The site on this Hpt protein from Desulfovibrionaceae poses a mixed chemical problem. A binder has to cover leucines, tyrosines and glycine-exposed backbone while accommodating the acidic and basic side chains beside them.

Target sequence: MIDTPIVEIIDPDLEELMERFFDNSRKDIKSMRTALECKDFETLTRLGHTAKGTGYGYGFKGMGKIGLALEEAAKMKDCVTSHMHIDRMELYLSTVKVKFGK

Starting 92-residue minibinder: SIEGETEEEREKRLSRNLFRSFQRRLEKAAEDRLKDKPDKKKAKEILRKVKKLIKQKVPVAEKMAQFMMDKLFVDFEDLLELVLEEYPELRN

The two are predicted to dock like this:
Amino acid sequence: MIDTPIVEIIDPDLEELMERFFDNSRKDIKSMRTALECKDFETLTRLGHTAKGTGYGYGFKGMGKIGLALEEAAKMKDCVTSHMHIDRMELYLSTVKVKFGK
Amino acid sequence: SIEGETEEEREKRLSRNLFRSFQRRLEKAAEDRLKDKPDKKKAKEILRKVKKLIKQKVPVAEKMAQFMMDKLFVDFEDLLELVLEEYPELRN
């Protein structure tokens, strides 16, 4: 059961970058899953850090928050929590609604 | 899209758009942190200095925005922390 979808208010100047943002973010999800499967927590920490910065940088606050949580879990080498946050990020990316505004 | 624009011109425009959007969010974050401070004159001066600091980084920031588009590496929190290190009055 999905709770109410998160709506993010994105700068209209970034409209032409949205497809690239989502495509790159989905590729990063695959990289996160591979890193976790290999127990490569150094790489997973970096990927969480990148998702945090990129999410906030584009205005996707939900992605930023999940990226921070993943980074922290990966630093602790917590496989279960890391797996949960990767799943959360994938769900967020598949359900988030984009509204252009200031 | 812009009629007649080359792909190179489009990438530069999008990169600049991304940087300017990021800049506006940093400035807004600084404004929000200062609006409740008791010394309004000091708060305005700090904000002016923060805006100047962000503007002084434009040549590096344009390369950073291109890096962001190419590598999807933007750490808004790291850049915000640089501002907060320079102006600790903003931390609360």

All structures and changes in binding here are computed, with none measured. Each mutant is built on and compared with the incumbent, the best design so far.

If L14F is tested, it should come out behind the starting design. Binder L14, in helix 1, rests against target E16 and L17. Phenylalanine keeps both and reaches target R20, but binder R10 loses its salt bridge to target E16. The larger ring may disturb the neighbouring charge pairs.

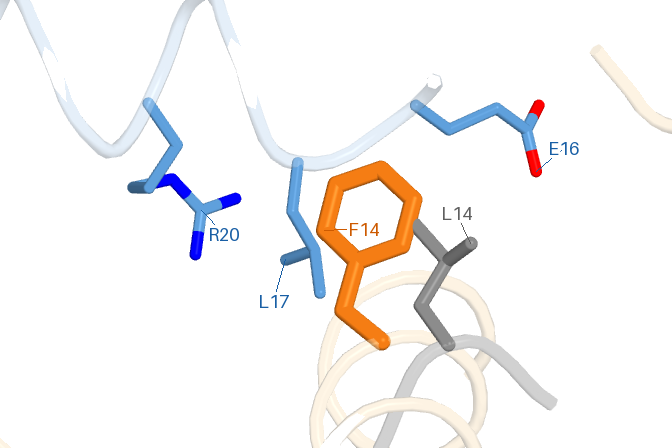
L14F beside target E16, L17 and R20, with the old side chain gray, the new one orange and target residues blue. Throughout, dashed lines are the polar contacts of just the one model drawn; a bond that most other predictions lack is treated as absent in the text.

Checked in silico, L18E/M69V looks like a major downgrade. Binder L18, in helix 1, sits against target L14 and Y58, while loop residue M69 touches target L17. The mutant cannot be placed reliably on the target. Burying a carboxylate is a plausible cause, though the two substitutions are not separated.

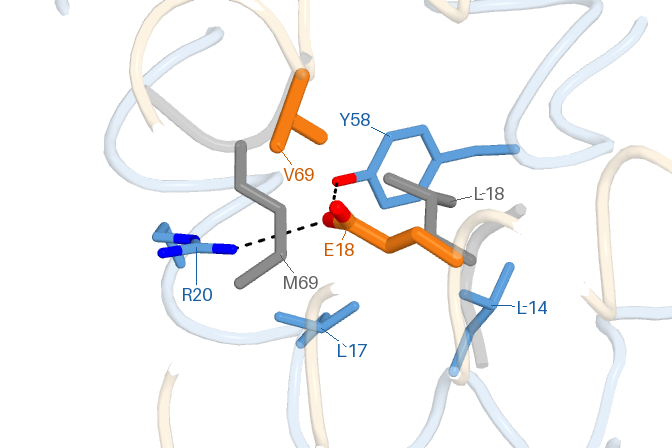
L18E/M69V with target L14, L17, R20 and Y58.

Against the target, L14K is predicted to perform far worse than the incumbent. Lysine might seem a natural partner for target E16, but no convincing complex emerges. Leucine's nonpolar contact with target E16 and L17 probably matters more than a possible charge pair.

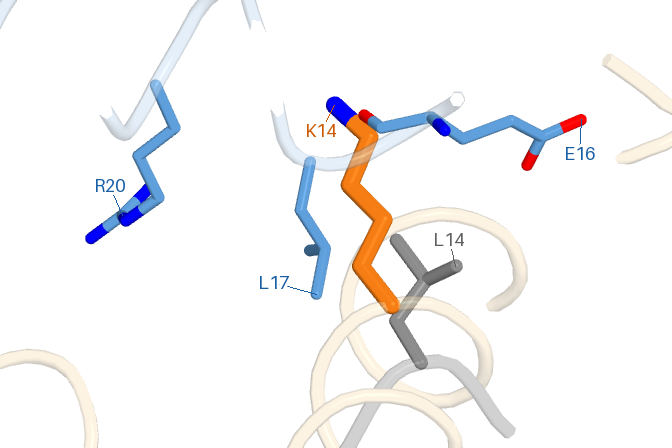
L14K with target E16, L17 and R20.

In a binding test, M69P should finish ahead of the incumbent, so it is carried forward. The methionine's contact with target L17 disappears, and proline makes no lasting contact of its own. The contacts don't explain the gain, although proline may restrict the binder loop to a useful shape.

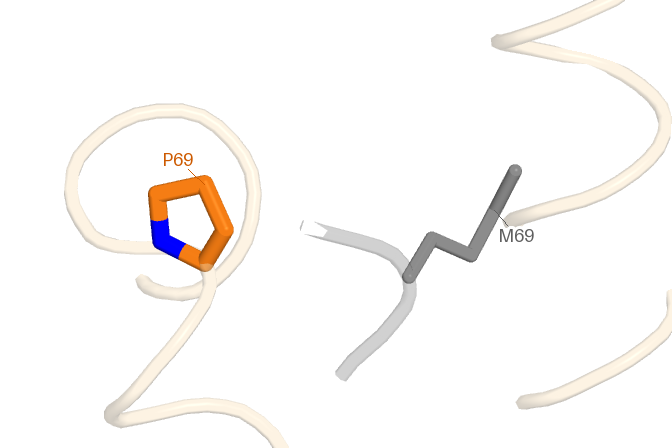
M69P, with the old binder laid onto the new pose.

On the computer, E77H looks like a wash, and E77 stays. This helix 3 glutamate lies against target K52, and histidine touches both K52 and Y56. The added ring contact may only offset giving up a negative charge near lysine.

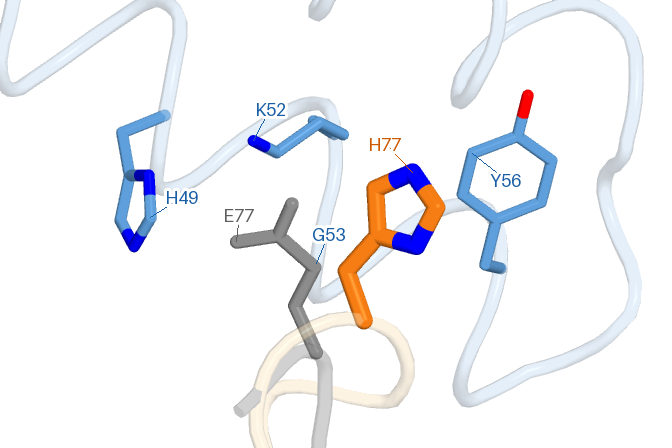
E77H with target H49, K52, G53 and Y56.

The E11D mutant is expected to perform on par with the incumbent and is not kept. Either acid in helix 1 forms a salt bridge with target R20, whose long, flexible side chain presumably accommodates the shorter partner.

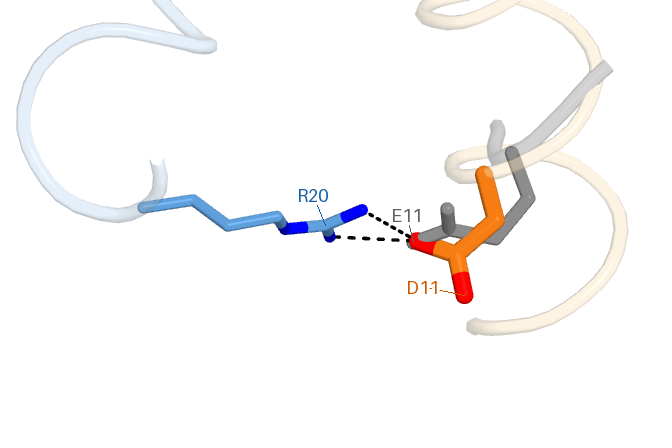
E11D with target R20.

If N17W is tested, it should come out level, so the binder keeps N17. This helix 1 asparagine leans on target D13 and hydrogen bonds to its backbone. Tryptophan keeps the packing without the bond, while binder R20 gains a salt bridge to target D13. The changes may roughly cancel.

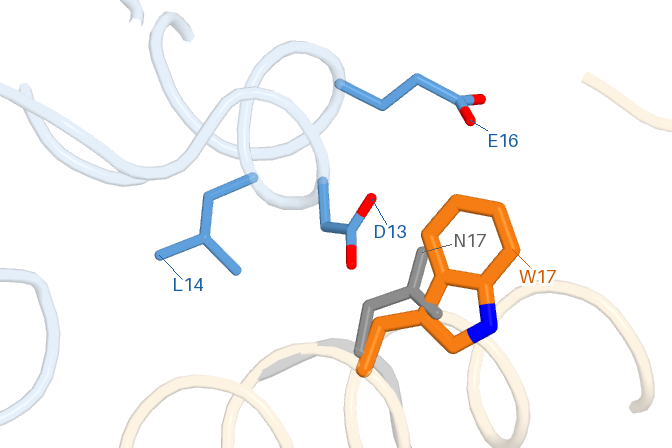
N17W with target D13, L14 and E16.

Modelled together, R13K/L14V looks like a severe downgrade. In helix 1, binder R13 pairs with target E16, and binder L14 covers target E16 and L17. The mutant has no trustworthy bound structure. Both substitutions are conservative, but both shorten the side chain, and either could leave it short of its partners.

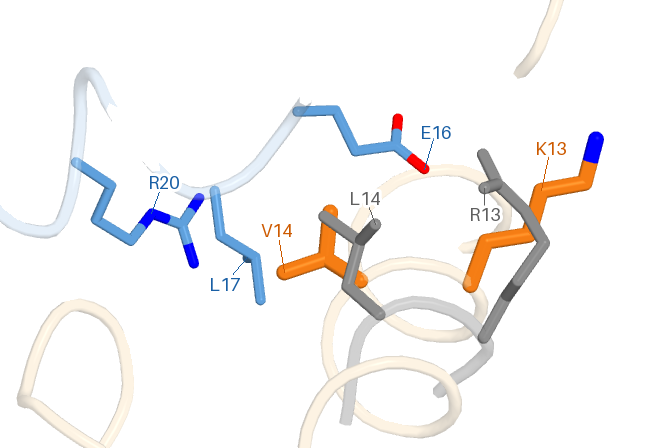
R13K/L14V with target E16, L17 and R20.

Against the target, F22D is predicted to do worse than the incumbent. Both side chains reach from helix 1 to target G57, but with aspartate, binder R25 loses its hydrogen bond to that glycine's backbone, and binder R24 sits near the like-charged target K102. A glycine surface probably offers little to repay stripping water from an acid.

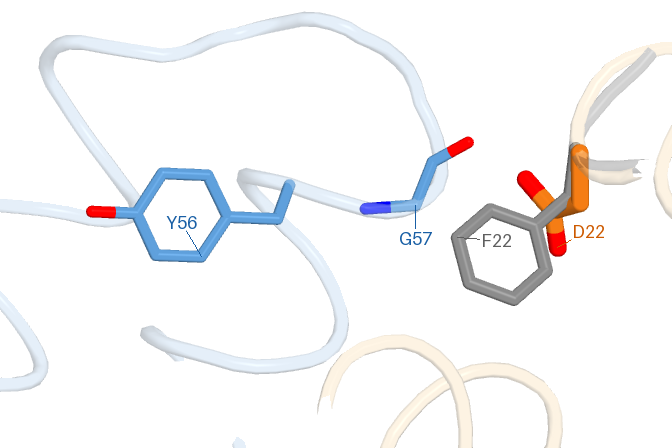
F22D with target Y56 and G57.

Put to the test, L14H should fall behind the incumbent. Histidine retains the contacts with target E16 and L17 and adds a hydrogen bond to E16. Binder R10 loses an unfavourable approach to target R20, but also its salt bridge to E16. As with phenylalanine, a ring here seems to disrupt that pairing.

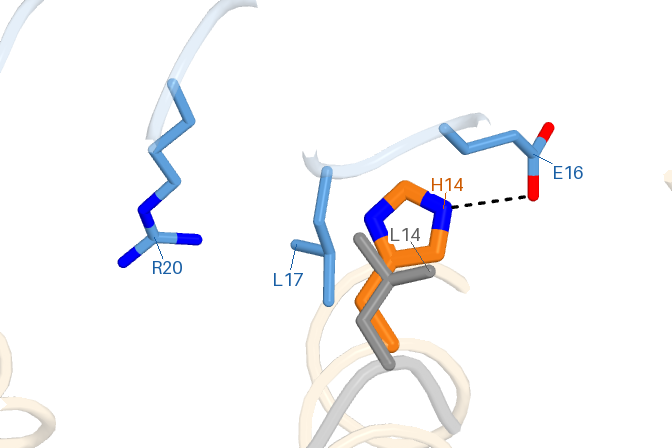
L14H with target E16, L17 and R20.

Checked in silico, F22I/R25Q looks like an upgrade, and both substitutions join M69P. Isoleucine still covers target G57. Where arginine hydrogen bonds to the backbone of target Y56 and G57, glutamine bonds only to G57, and binder R24 now approaches target K102. Those contacts don't account for the gain. Smaller side chains may fit this surface more easily, but neither can be credited alone.

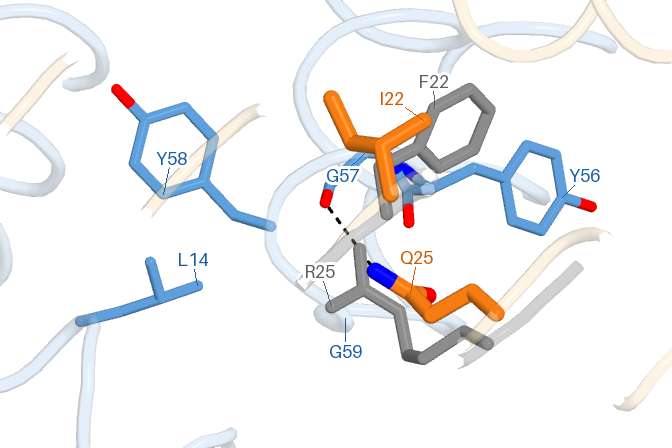
F22I/R25Q with target L14, Y56, G57, Y58 and G59.

If P59D is tested, it should come out ahead, making it the new incumbent. Neither residue at this helix 2 position touches the target consistently, so the effect is presumably indirect. Replacing proline, which lacks a backbone NH, might help the helix form.

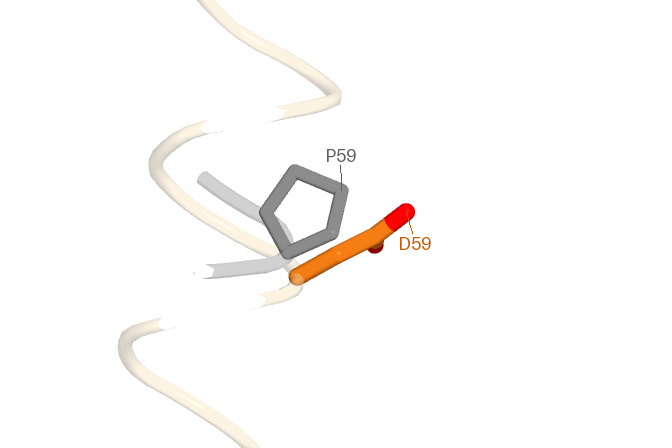
P59D on the binder.

In the calculation, L18G looks like a large downgrade. Glycine removes the side chain that meets target L14 and Y58, and no dependable binding arrangement remains. Lost hydrophobic packing would also fit the L18E/M69V result, and glycine may loosen helix 1 as well.

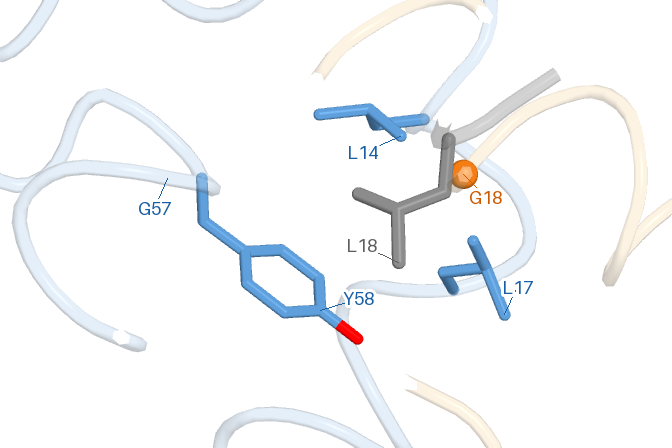
L18G with target L14, L17, G57 and Y58.

The L72F/F76L mutant is predicted to match the incumbent and is not carried forward. Binder loop residue L72 touches target L17 and R20 and makes a backbone hydrogen bond to target Y58. F72 holds none of these, and binder V74 loses its packing against Y58. In helix 3, leucine at 76 covers target Y56 and G57 as phenylalanine does. The contacts leave it unclear why the losses cost so little.

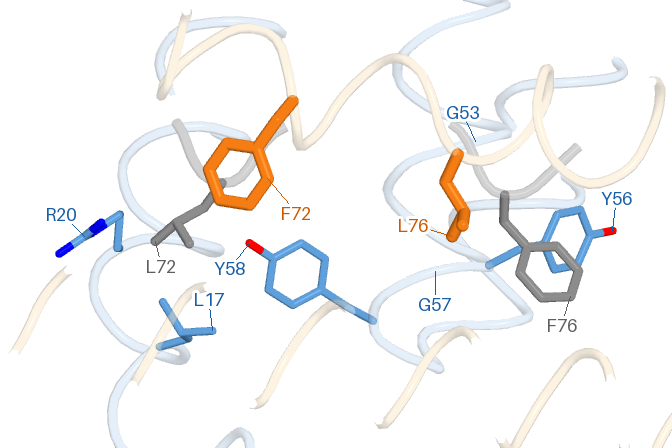
L72F/F76L with target L17, R20, G53, Y56, G57 and Y58.

In an assay, I22H/E77N should trail the incumbent. Histidine stays on target G57 and adds a hydrogen bond to its backbone, but asparagine trades glutamate's packing against target K52 and Y56 for glancing contact with K52 and G53. Binder L72 also stops packing against target L17 and R20, and binder F73 leaves target T50. These losses probably outweigh the new bond, whichever substitution causes them.

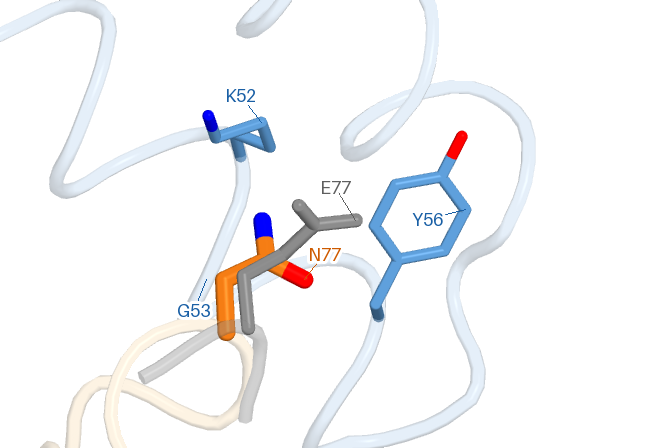
E77N with target K52, G53 and Y56.

Checked computationally, L72F/D75S looks like a downgrade. Binder position 72 again loses its contacts, and V74 its packing against target Y58. In the same loop, D75 hydrogen bonds to target H49, whereas serine only grazes target G53. Losing that bond may explain the difference from L72F/F76L, though F76L could instead be compensating there.

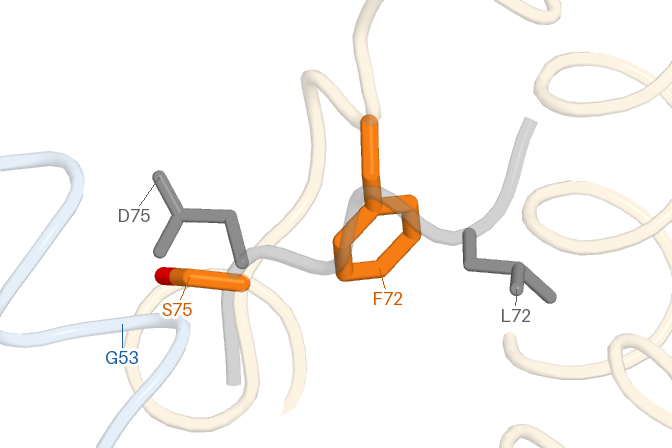
L72F/D75S with target G53, the old binder laid onto the new pose.

Against the target, R13Q/D70L is predicted to perform far worse than the incumbent. Binder R13 forms a salt bridge with target E16, loop residue D70 just brushes target N24, and neither replacement keeps a stable contact. Binder S1 also loses its backbone hydrogen bond to target E16, while binder L72 and the like-charged R10 both lose contact with target R20. Weaker pairing around E16 is the likelier cause, but D70L cannot be excluded.

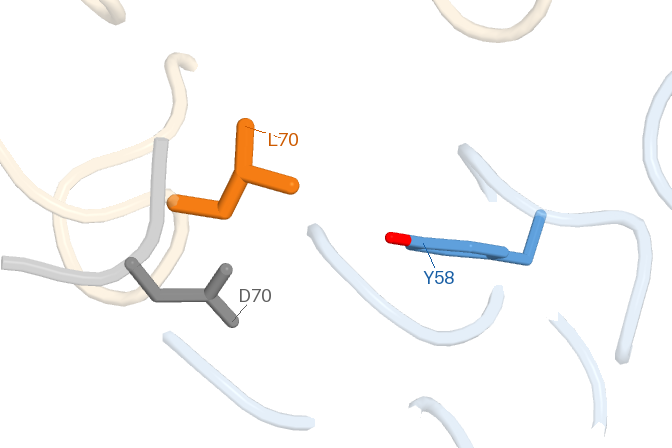
D70L with target Y58, the old binder laid onto the new pose.

The best design overall is F22I/R25Q/P59D/M69P, which is predicted to bind far better than the start and has a confidently modelled interface.

Final sequence: SIEGETEEEREKRLSRNLFRSIQRQLEKAAEDRLKDKPDKKKAKEILRKVKKLIKQKVDVAEKMAQFMPDKLFVDFEDLLELVLEEYPELRN

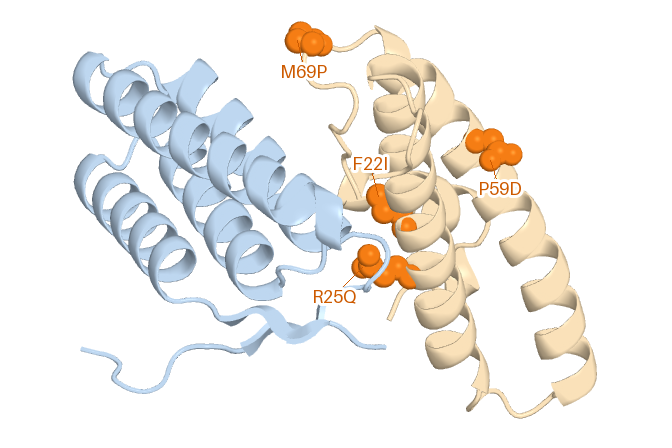
The final complex, with the target pale blue, the binder pale orange and side chains that differ from the start as orange spheres.

For this target, the predictions favor a helix with an aliphatic centre and charged flanks. Binder L14 covers target E16 and L17, and binder L18 covers target L14 and Y58. Around them, binder R10 and R13 pair with target E16, either acid at binder 11 pairs with target R20, and binder R24 pairs with target D11 and D13, supported by hydrogen bonds from binder N17 and S21. Over target G57, the preferred combination is a nonpolar I22 with a hydrogen-bonding Q25.

The rest of the modelled interface comes mostly from binder 72 to 77. L72, F73, V74 and F76 supply nonpolar packing, D75 bonds to target H49, and position 77 accepts glutamate or histidine. Proline at binder 69 and aspartate at 59 are favored without steady target contact. The predictions argue against rings or lysine at binder 14, removing the leucine at 18, and aspartate at 22. Less certainly, since the evidence comes from paired substitutions, they also argue against giving up binder R13 or D75.